# Designing a minibinder for an Hpt domain

The surface this binder covers is a set of helices on an Hpt domain protein from Rhodobacterales, with charged, polar and hydrophobic side chains among them. The binder is a helical miniprotein of 75 residues.

Target sequence: MNRTFPIESALIAALDAGDFVRRHGNSLSELLHMIAGDCGLDLYCEAERLLDGLSPDPVGVGRAVREMRDLLADADAPADRYAAALRWHGARLTDLASRLPA

Starting binder: MELSLTEFRRAFVLYKNDRERFDQEFPGISKELFDAYDKALKNVDEDDLFSEDNLSALDDLVDRIYDEYKAAQNQ

Nothing here is measured: the structures are computed, and each effect on binding is judged from how favorable the predicted interface looks. Every mutant is made from, and compared with, the current lead, which at first is the starting binder.

## Binder helices 5 and 1

The starting binder has no reliable placement on the target, so its contacts are unknown. What does Asp67Glu, in helix 5, do?

Predicted binding hardly changes, and the substitution is dropped. The longer side chain keeps its charge, and the placement stays uncertain.

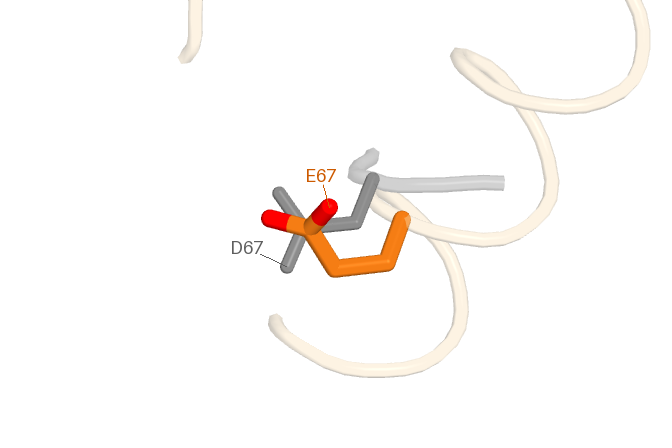
Asp67Glu, with the old side chain gray and the new one orange; target residues, blue in close-ups, are too distant to appear here. These views use one predicted model apiece and draw its polar contacts as dashes; a bond that most other predictions lack is treated as absent in the text.

What about reversing a charge in helix 1 with Arg9Glu?

This is expected to hurt, so Arg9 stays. Neither version docks convincingly, leaving no contacts to explain why.

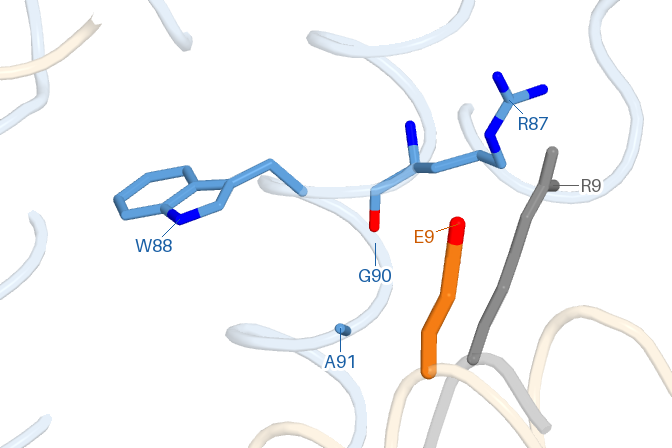
Arg9Glu, with the old binder overlaid on the new pose, near target Arg87 and Trp88.

## Around target Asn26 and Ser27

Binder Phe50, in helix 4, and Leu58, in helix 5, also lack known partners. How does Phe50Met with Leu58Phe fare?

The pair is expected to help greatly, and this mutant becomes the current lead. The binder now has a defined position, with Met50 against target Ser27 and Tyr82, and Phe58 against target Asn26 and Ser27. A flexible chain and a broad ring may fit this patch well, though their contributions cannot be separated here.

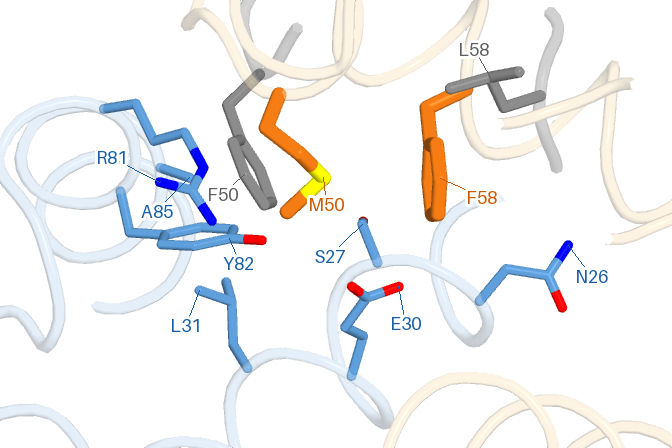
Phe50Met and Leu58Phe beside target Asn26, Ser27 and Tyr82.

What happens when Phe58Thr replaces that ring on target Asn26 and Ser27 with a small polar group?

Binding is predicted to suffer, and Phe58 is kept. Thr58 only grazes target Asn26, and binder Arg9 and Asp59 lose hydrogen bonds to that residue. Despite some new packing elsewhere, threonine is probably too small to support this region.

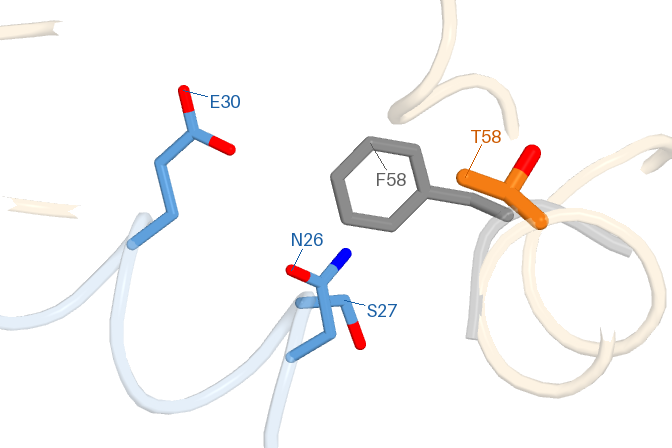
Phe58Thr beside target Asn26, Ser27 and Glu30.

## The target's acidic residues

Binder Arg21, in helix 2, forms a salt bridge with target Asp38. Does Arg21Lys make a difference?

It is expected to help, and Lys21 joins the current lead. Lysine keeps the same packing and salt bridge, so the contacts do not explain the gain.

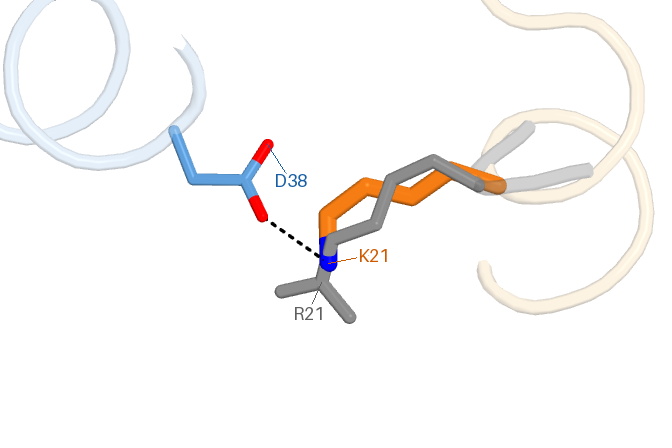
Arg21Lys beside target Asp38.

In binder helix 1, Leu5 brushes target Glu48 and Asn17 hydrogen-bonds to target Glu30; Glu32, in helix 3, has no steady partner. What follows from Leu5Arg, Asn17Arg and Glu32Leu?

Together they are expected to help, and all three are carried forward. Arg5 forms salt bridges with target Glu48 and Asp52, while resting against the like-charged target Arg22. Arg17 forms a salt bridge with target Glu30 and touches target Met34, whereas Leu32 stays off the interface. Better charge pairing is a likely reason, although no substitution is tested alone.

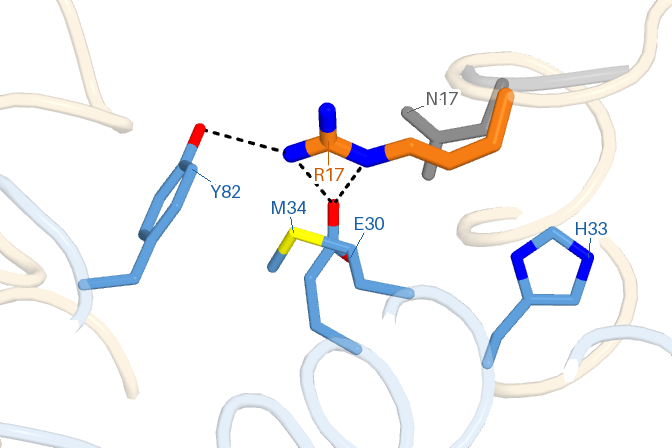
Asn17Arg near target Glu30, His33 and Met34.

Besides those Arg5 contacts, binder Arg9 pairs with target Glu48 and hydrogen-bonds to the target's Asn26, Tyr44 and backbone at Val21 and Arg22. How do Arg5Lys and Arg9Leu affect binding?

They are expected to hurt badly and are discarded. The binder shifts: Lys5 only hydrogen-bonds to target Asn26, and Leu9 merely leans on target Asn26 and Tyr44. Leucine's side chain offers neither charge nor hydrogen bonds, so the lost polar network probably matters, as may the lost Arg5 bridges.

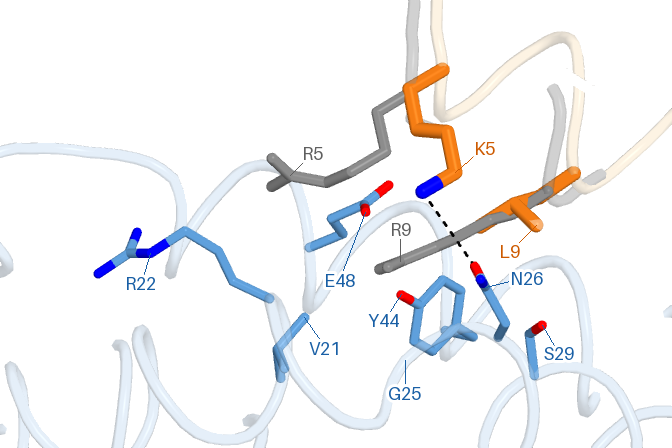
Arg5Lys and Arg9Leu near target Arg22, Asn26, Tyr44 and Glu48.

Binder Asp47 hydrogen-bonds to target Tyr82, and binder Asp60 pairs with target Arg23. What if Asp47Gln and Asp60Gln accompany Arg9Tyr, at the center of that polar network?

A large loss is predicted, and the current lead stands. The binder docks differently, with Tyr9 meeting target Leu54 and Ser55 and neither glutamine holding a contact. Removing three charges may undo the pairing that orients the binder.

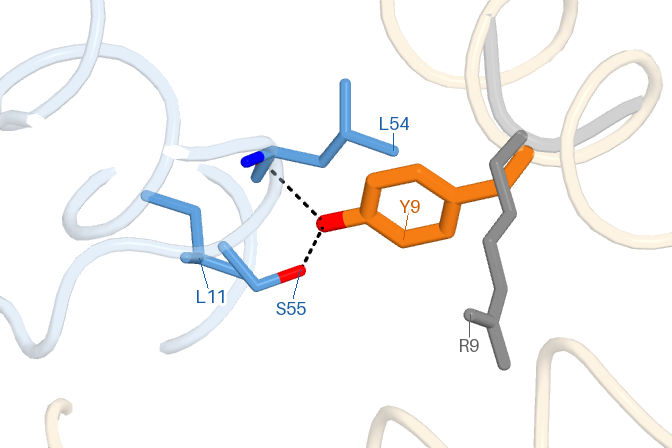
Arg9Tyr, with the two binders superimposed, near target Leu11, Leu54 and Ser55.

## Target Glu30, Tyr82 and Trp88

Binder Lys16 pairs with target Glu30, binder Met50 lies against target Ser27, Glu30, Leu31 and Tyr82, and binder Asp67 has no steady contact. What do Lys16Arg, Met50Phe and Asp67Glu do together?

The expected effect is negligible, and none is adopted. Arg16 keeps the salt bridge, Phe50 touches target Ser27, Tyr82 and Ala85, and Glu67 remains unengaged. Binder Asp47 loses its hydrogen bond to target Tyr82, so small gains and losses may cancel.

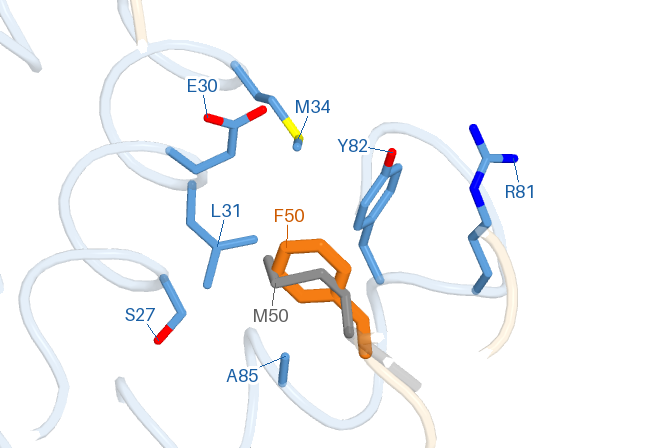
Met50Phe among target Ser27, Leu31, Tyr82 and Ala85.

Binder Leu55, in a loop, nestles among target Ser27, Ala85, Trp88 and His89. How does Leu55Ile fare alongside Met50Tyr, in the neighboring patch?

This mutant is expected to hurt binding and is set aside. Tyr50 hydrogen-bonds to target Glu30 but packs only against target Tyr82, while Ile55 loses target Ser27 and His89. Binder Arg5 also loses its bridge to target Glu48. Thinner packing is a plausible cause.

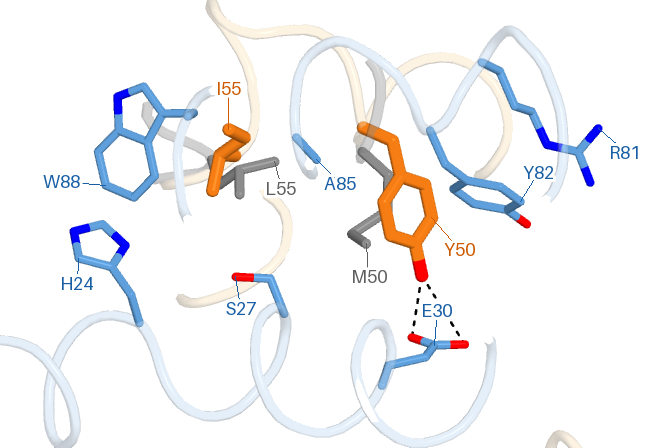
Met50Tyr and Leu55Ile near target Ser27, Glu30, Tyr82 and Trp88.

Unlike Lys16, with its bridge to target Glu30, binder Lys39 and Arg64 make no lasting target contact. What comes of Lys16Arg, Lys39Glu and Arg64Asn?

Predicted binding falls sharply, so the current lead is unchanged. Arg16 retains the bridge and the other two remain unengaged, yet binder Arg5 loses its pairing with target Glu48. Local contacts do not explain such a drop; altered overall charge or binder structure might.

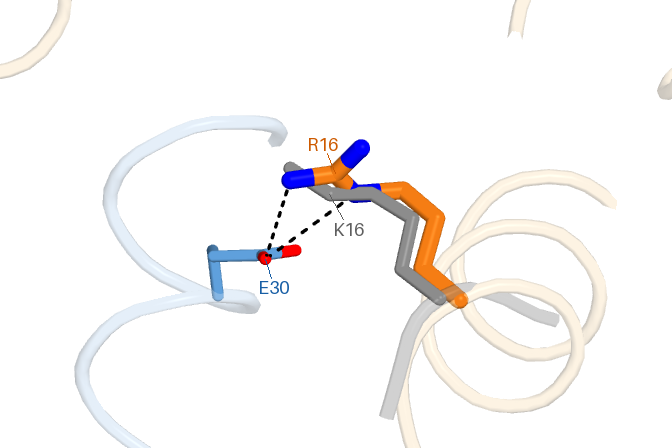
Lys16Arg beside target Glu30.

Binder Ser30, in helix 3, has no steady partner. What if Ser30Lys is combined with Met50Phe, at the patch around target Tyr82?

The combination is expected to hurt and is not kept. Lys30 finds no partner either, while Phe50 gains target Ala85 and gives up target Glu30. The bridge from binder Arg5 to target Glu48 disappears again, perhaps reflecting a subtle change in seating.

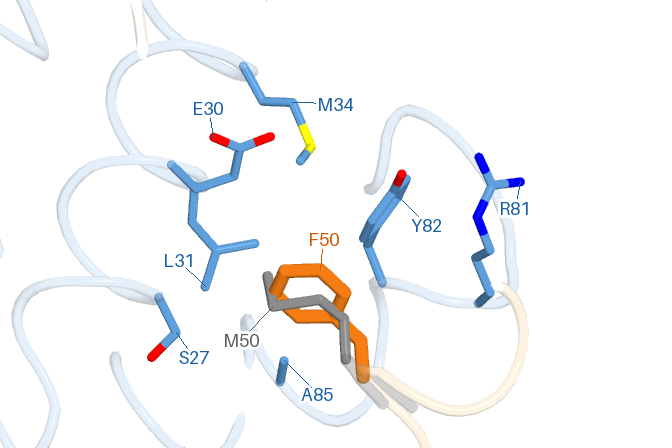
Met50Phe near target Ser27, Glu30, Leu31 and Ala85.

Binder Thr6 touches target Cys45 and hydrogen-bonds to target Glu48. What does Thr6His do together with Leu55Phe, in the loop against target Trp88?

Weaker binding is predicted, and both are dropped. His6 hydrogen-bonds to target Glu48 and Asp52, but binder Arg5 loses its bridge to the former. Phe55 gains target Ala84 and loses target Ser27 and His89. Histidine may compete with Arg5, or the ring may fit less well than leucine.

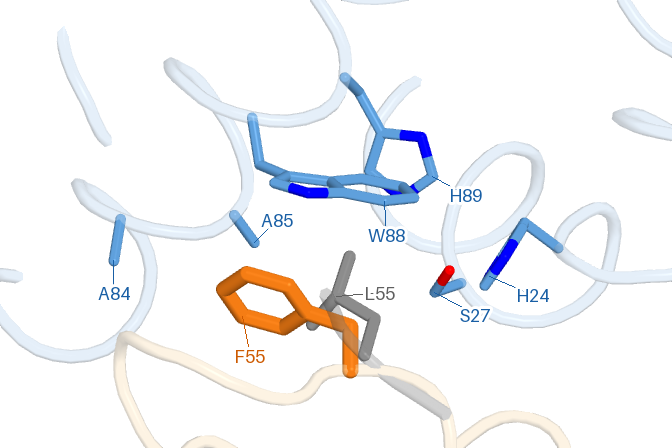
Leu55Phe among target Ala84, Ala85, Trp88 and His89.

Binder Val13 sits against target Ser29, Glu30, His33 and Leu41, while binder Lys21 pairs with target Asp38. What about Val13Gln with Lys21Tyr?

These are expected to hurt severely and are rejected. The binder no longer has a reliable placement. A longer polar chain in valine's site and the loss of lysine's charge could each contribute.

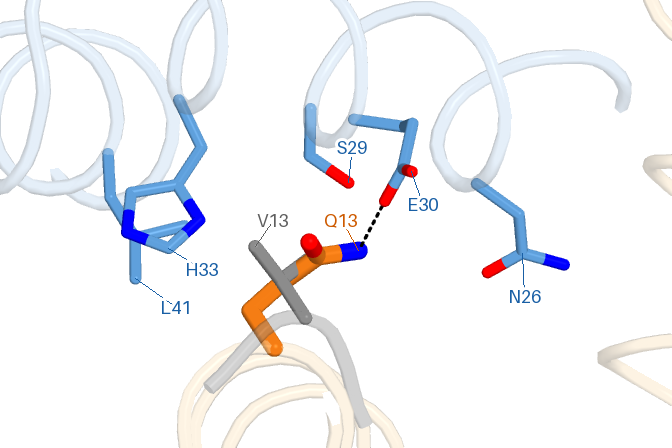
Val13Gln near target Ser29, Glu30, His33 and Leu41.

What does Met50Phe do alone, where methionine contacts target Ser27, Glu30, Leu31 and Tyr82?

By itself it is expected to hurt, so Met50 remains. The ring keeps those partners and adds target Met34 and Ala85. However, binder Asp47 loses its hydrogen bond to target Tyr82, and binder Asp48 its bridge to target Arg81. The rigid ring may gain packing at its polar neighbors' expense.

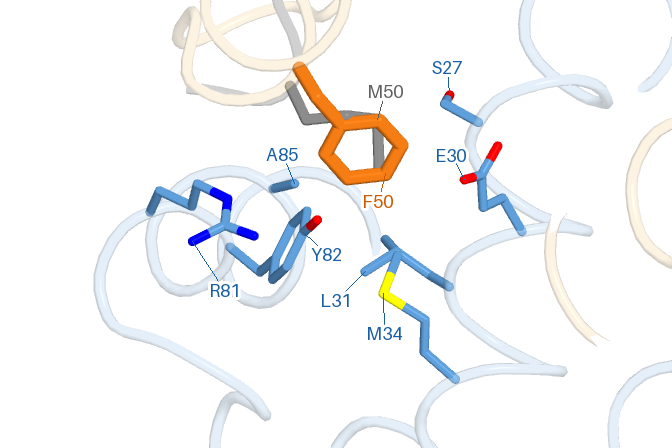
Met50Phe among target Leu31, Met34, Arg81, Tyr82 and Ala85.

## Target Arg81 and Arg23

Binder Asp48, in helix 4, pairs with target Arg81, whereas binder Lys39 has no steady partner. How do Asp48Glu and Lys39Glu fare?

The prediction is that they hurt, and neither is retained. Neither glutamate holds a target contact, although binder Asp47 takes up a bridge to target Arg81. Side-chain length at position 48 may matter, but the charge reversal could also be responsible.

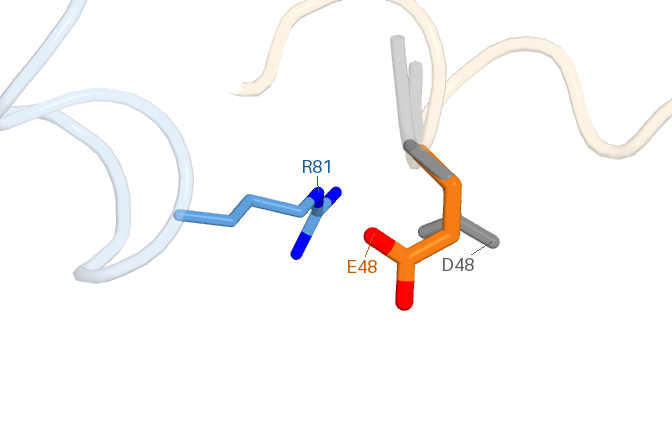
Asp48Glu beside target Arg81.

Binder Arg10 pairs with target Asp42 and touches target Leu41 and Cys45. What happens when Arg10Lys is joined by Arg9Leu, in the polar network, and Asp48Gln, opposite target Arg81?

Binding is expected to suffer greatly, and the current lead holds. Lys10 preserves the old contacts, but Gln48 loses its partner and Leu9 keeps only packing against target Asn26 and Tyr44. Every tested replacement of Arg9 accompanies a predicted loss, making it a likely contributor.

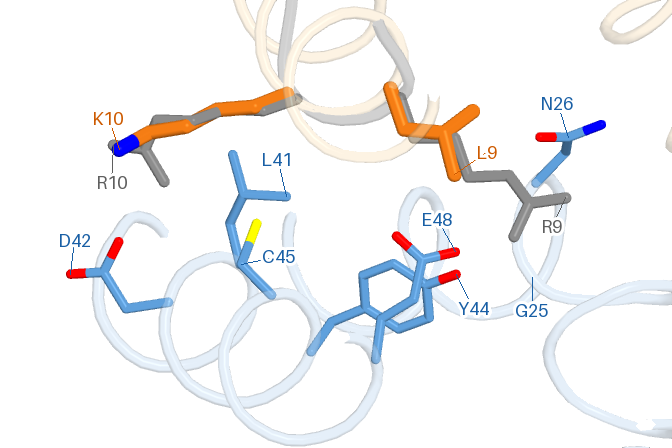
Arg9Leu and Arg10Lys near target Asn26, Asp42, Tyr44 and Glu48.

Binder Ser56 hydrogen-bonds to target Arg23, next to Leu55 in its niche by target Trp88. What is the effect of Leu55Tyr with Ser56Tyr?

The two tyrosines are expected to hurt and are left out. Tyr55 retains only target Ala85 and Trp88, while Tyr56 trades target Arg23 for target His24 and Trp88. Binder Arg5 loses its bridge to target Glu48. The added bulk may keep the binder from seating as well.

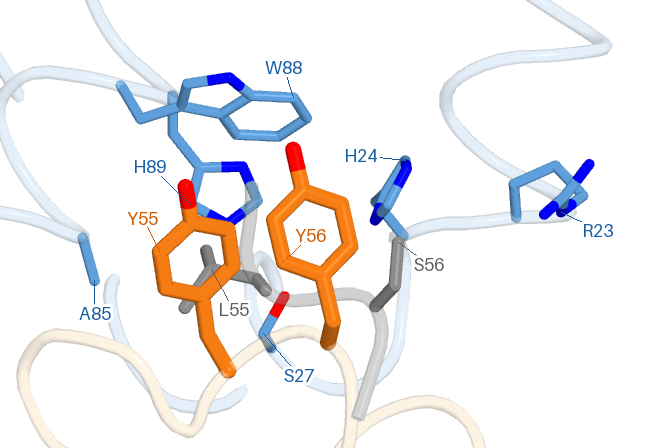
Leu55Tyr and Ser56Tyr near target Arg23, His24 and Trp88.

## The whole interface

The best design overall carries Leu5Arg, Asn17Arg, Arg21Lys, Glu32Leu, Phe50Met and Leu58Phe. It is predicted to bind far better than the starting binder, with a confidently modelled interface.

Final binder: MELSRTEFRRAFVLYKRDREKFDQEFPGISKLLFDAYDKALKNVDEDDLMSEDNLSAFDDLVDRIYDEYKAAQNQ

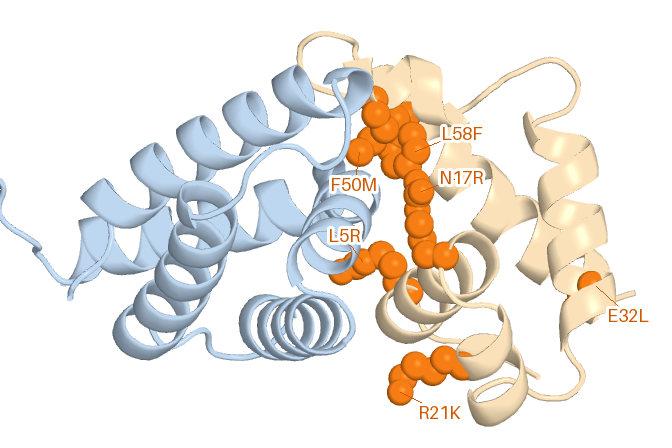
The final complex, with the target pale blue, the binder pale orange and side chains that differ from the start as orange spheres.

The predictions favor positive side chains facing the target's acids: binder Arg5 and Arg9 at target Glu48, binder Arg10 at target Asp42, binder Lys16 and Arg17 at target Glu30, and lysine rather than arginine at binder position 21, opposite target Asp38. Arg9 appears especially valuable for its hydrogen bonds.

For packing, they favor the binder's compact Val13, flexible Met50, aliphatic Leu55 and aromatic Phe58. Around these, binder Asp48 and Asp60 complement target Arg81 and Arg23.

They disfavor replacing Arg9, shrinking Phe58 to threonine, and placing rings at binder positions 50 or 55. A polar residue at 13 and glutamate at 39 also look risky, although the evidence at 13, 39 and 55 comes only from combined substitutions.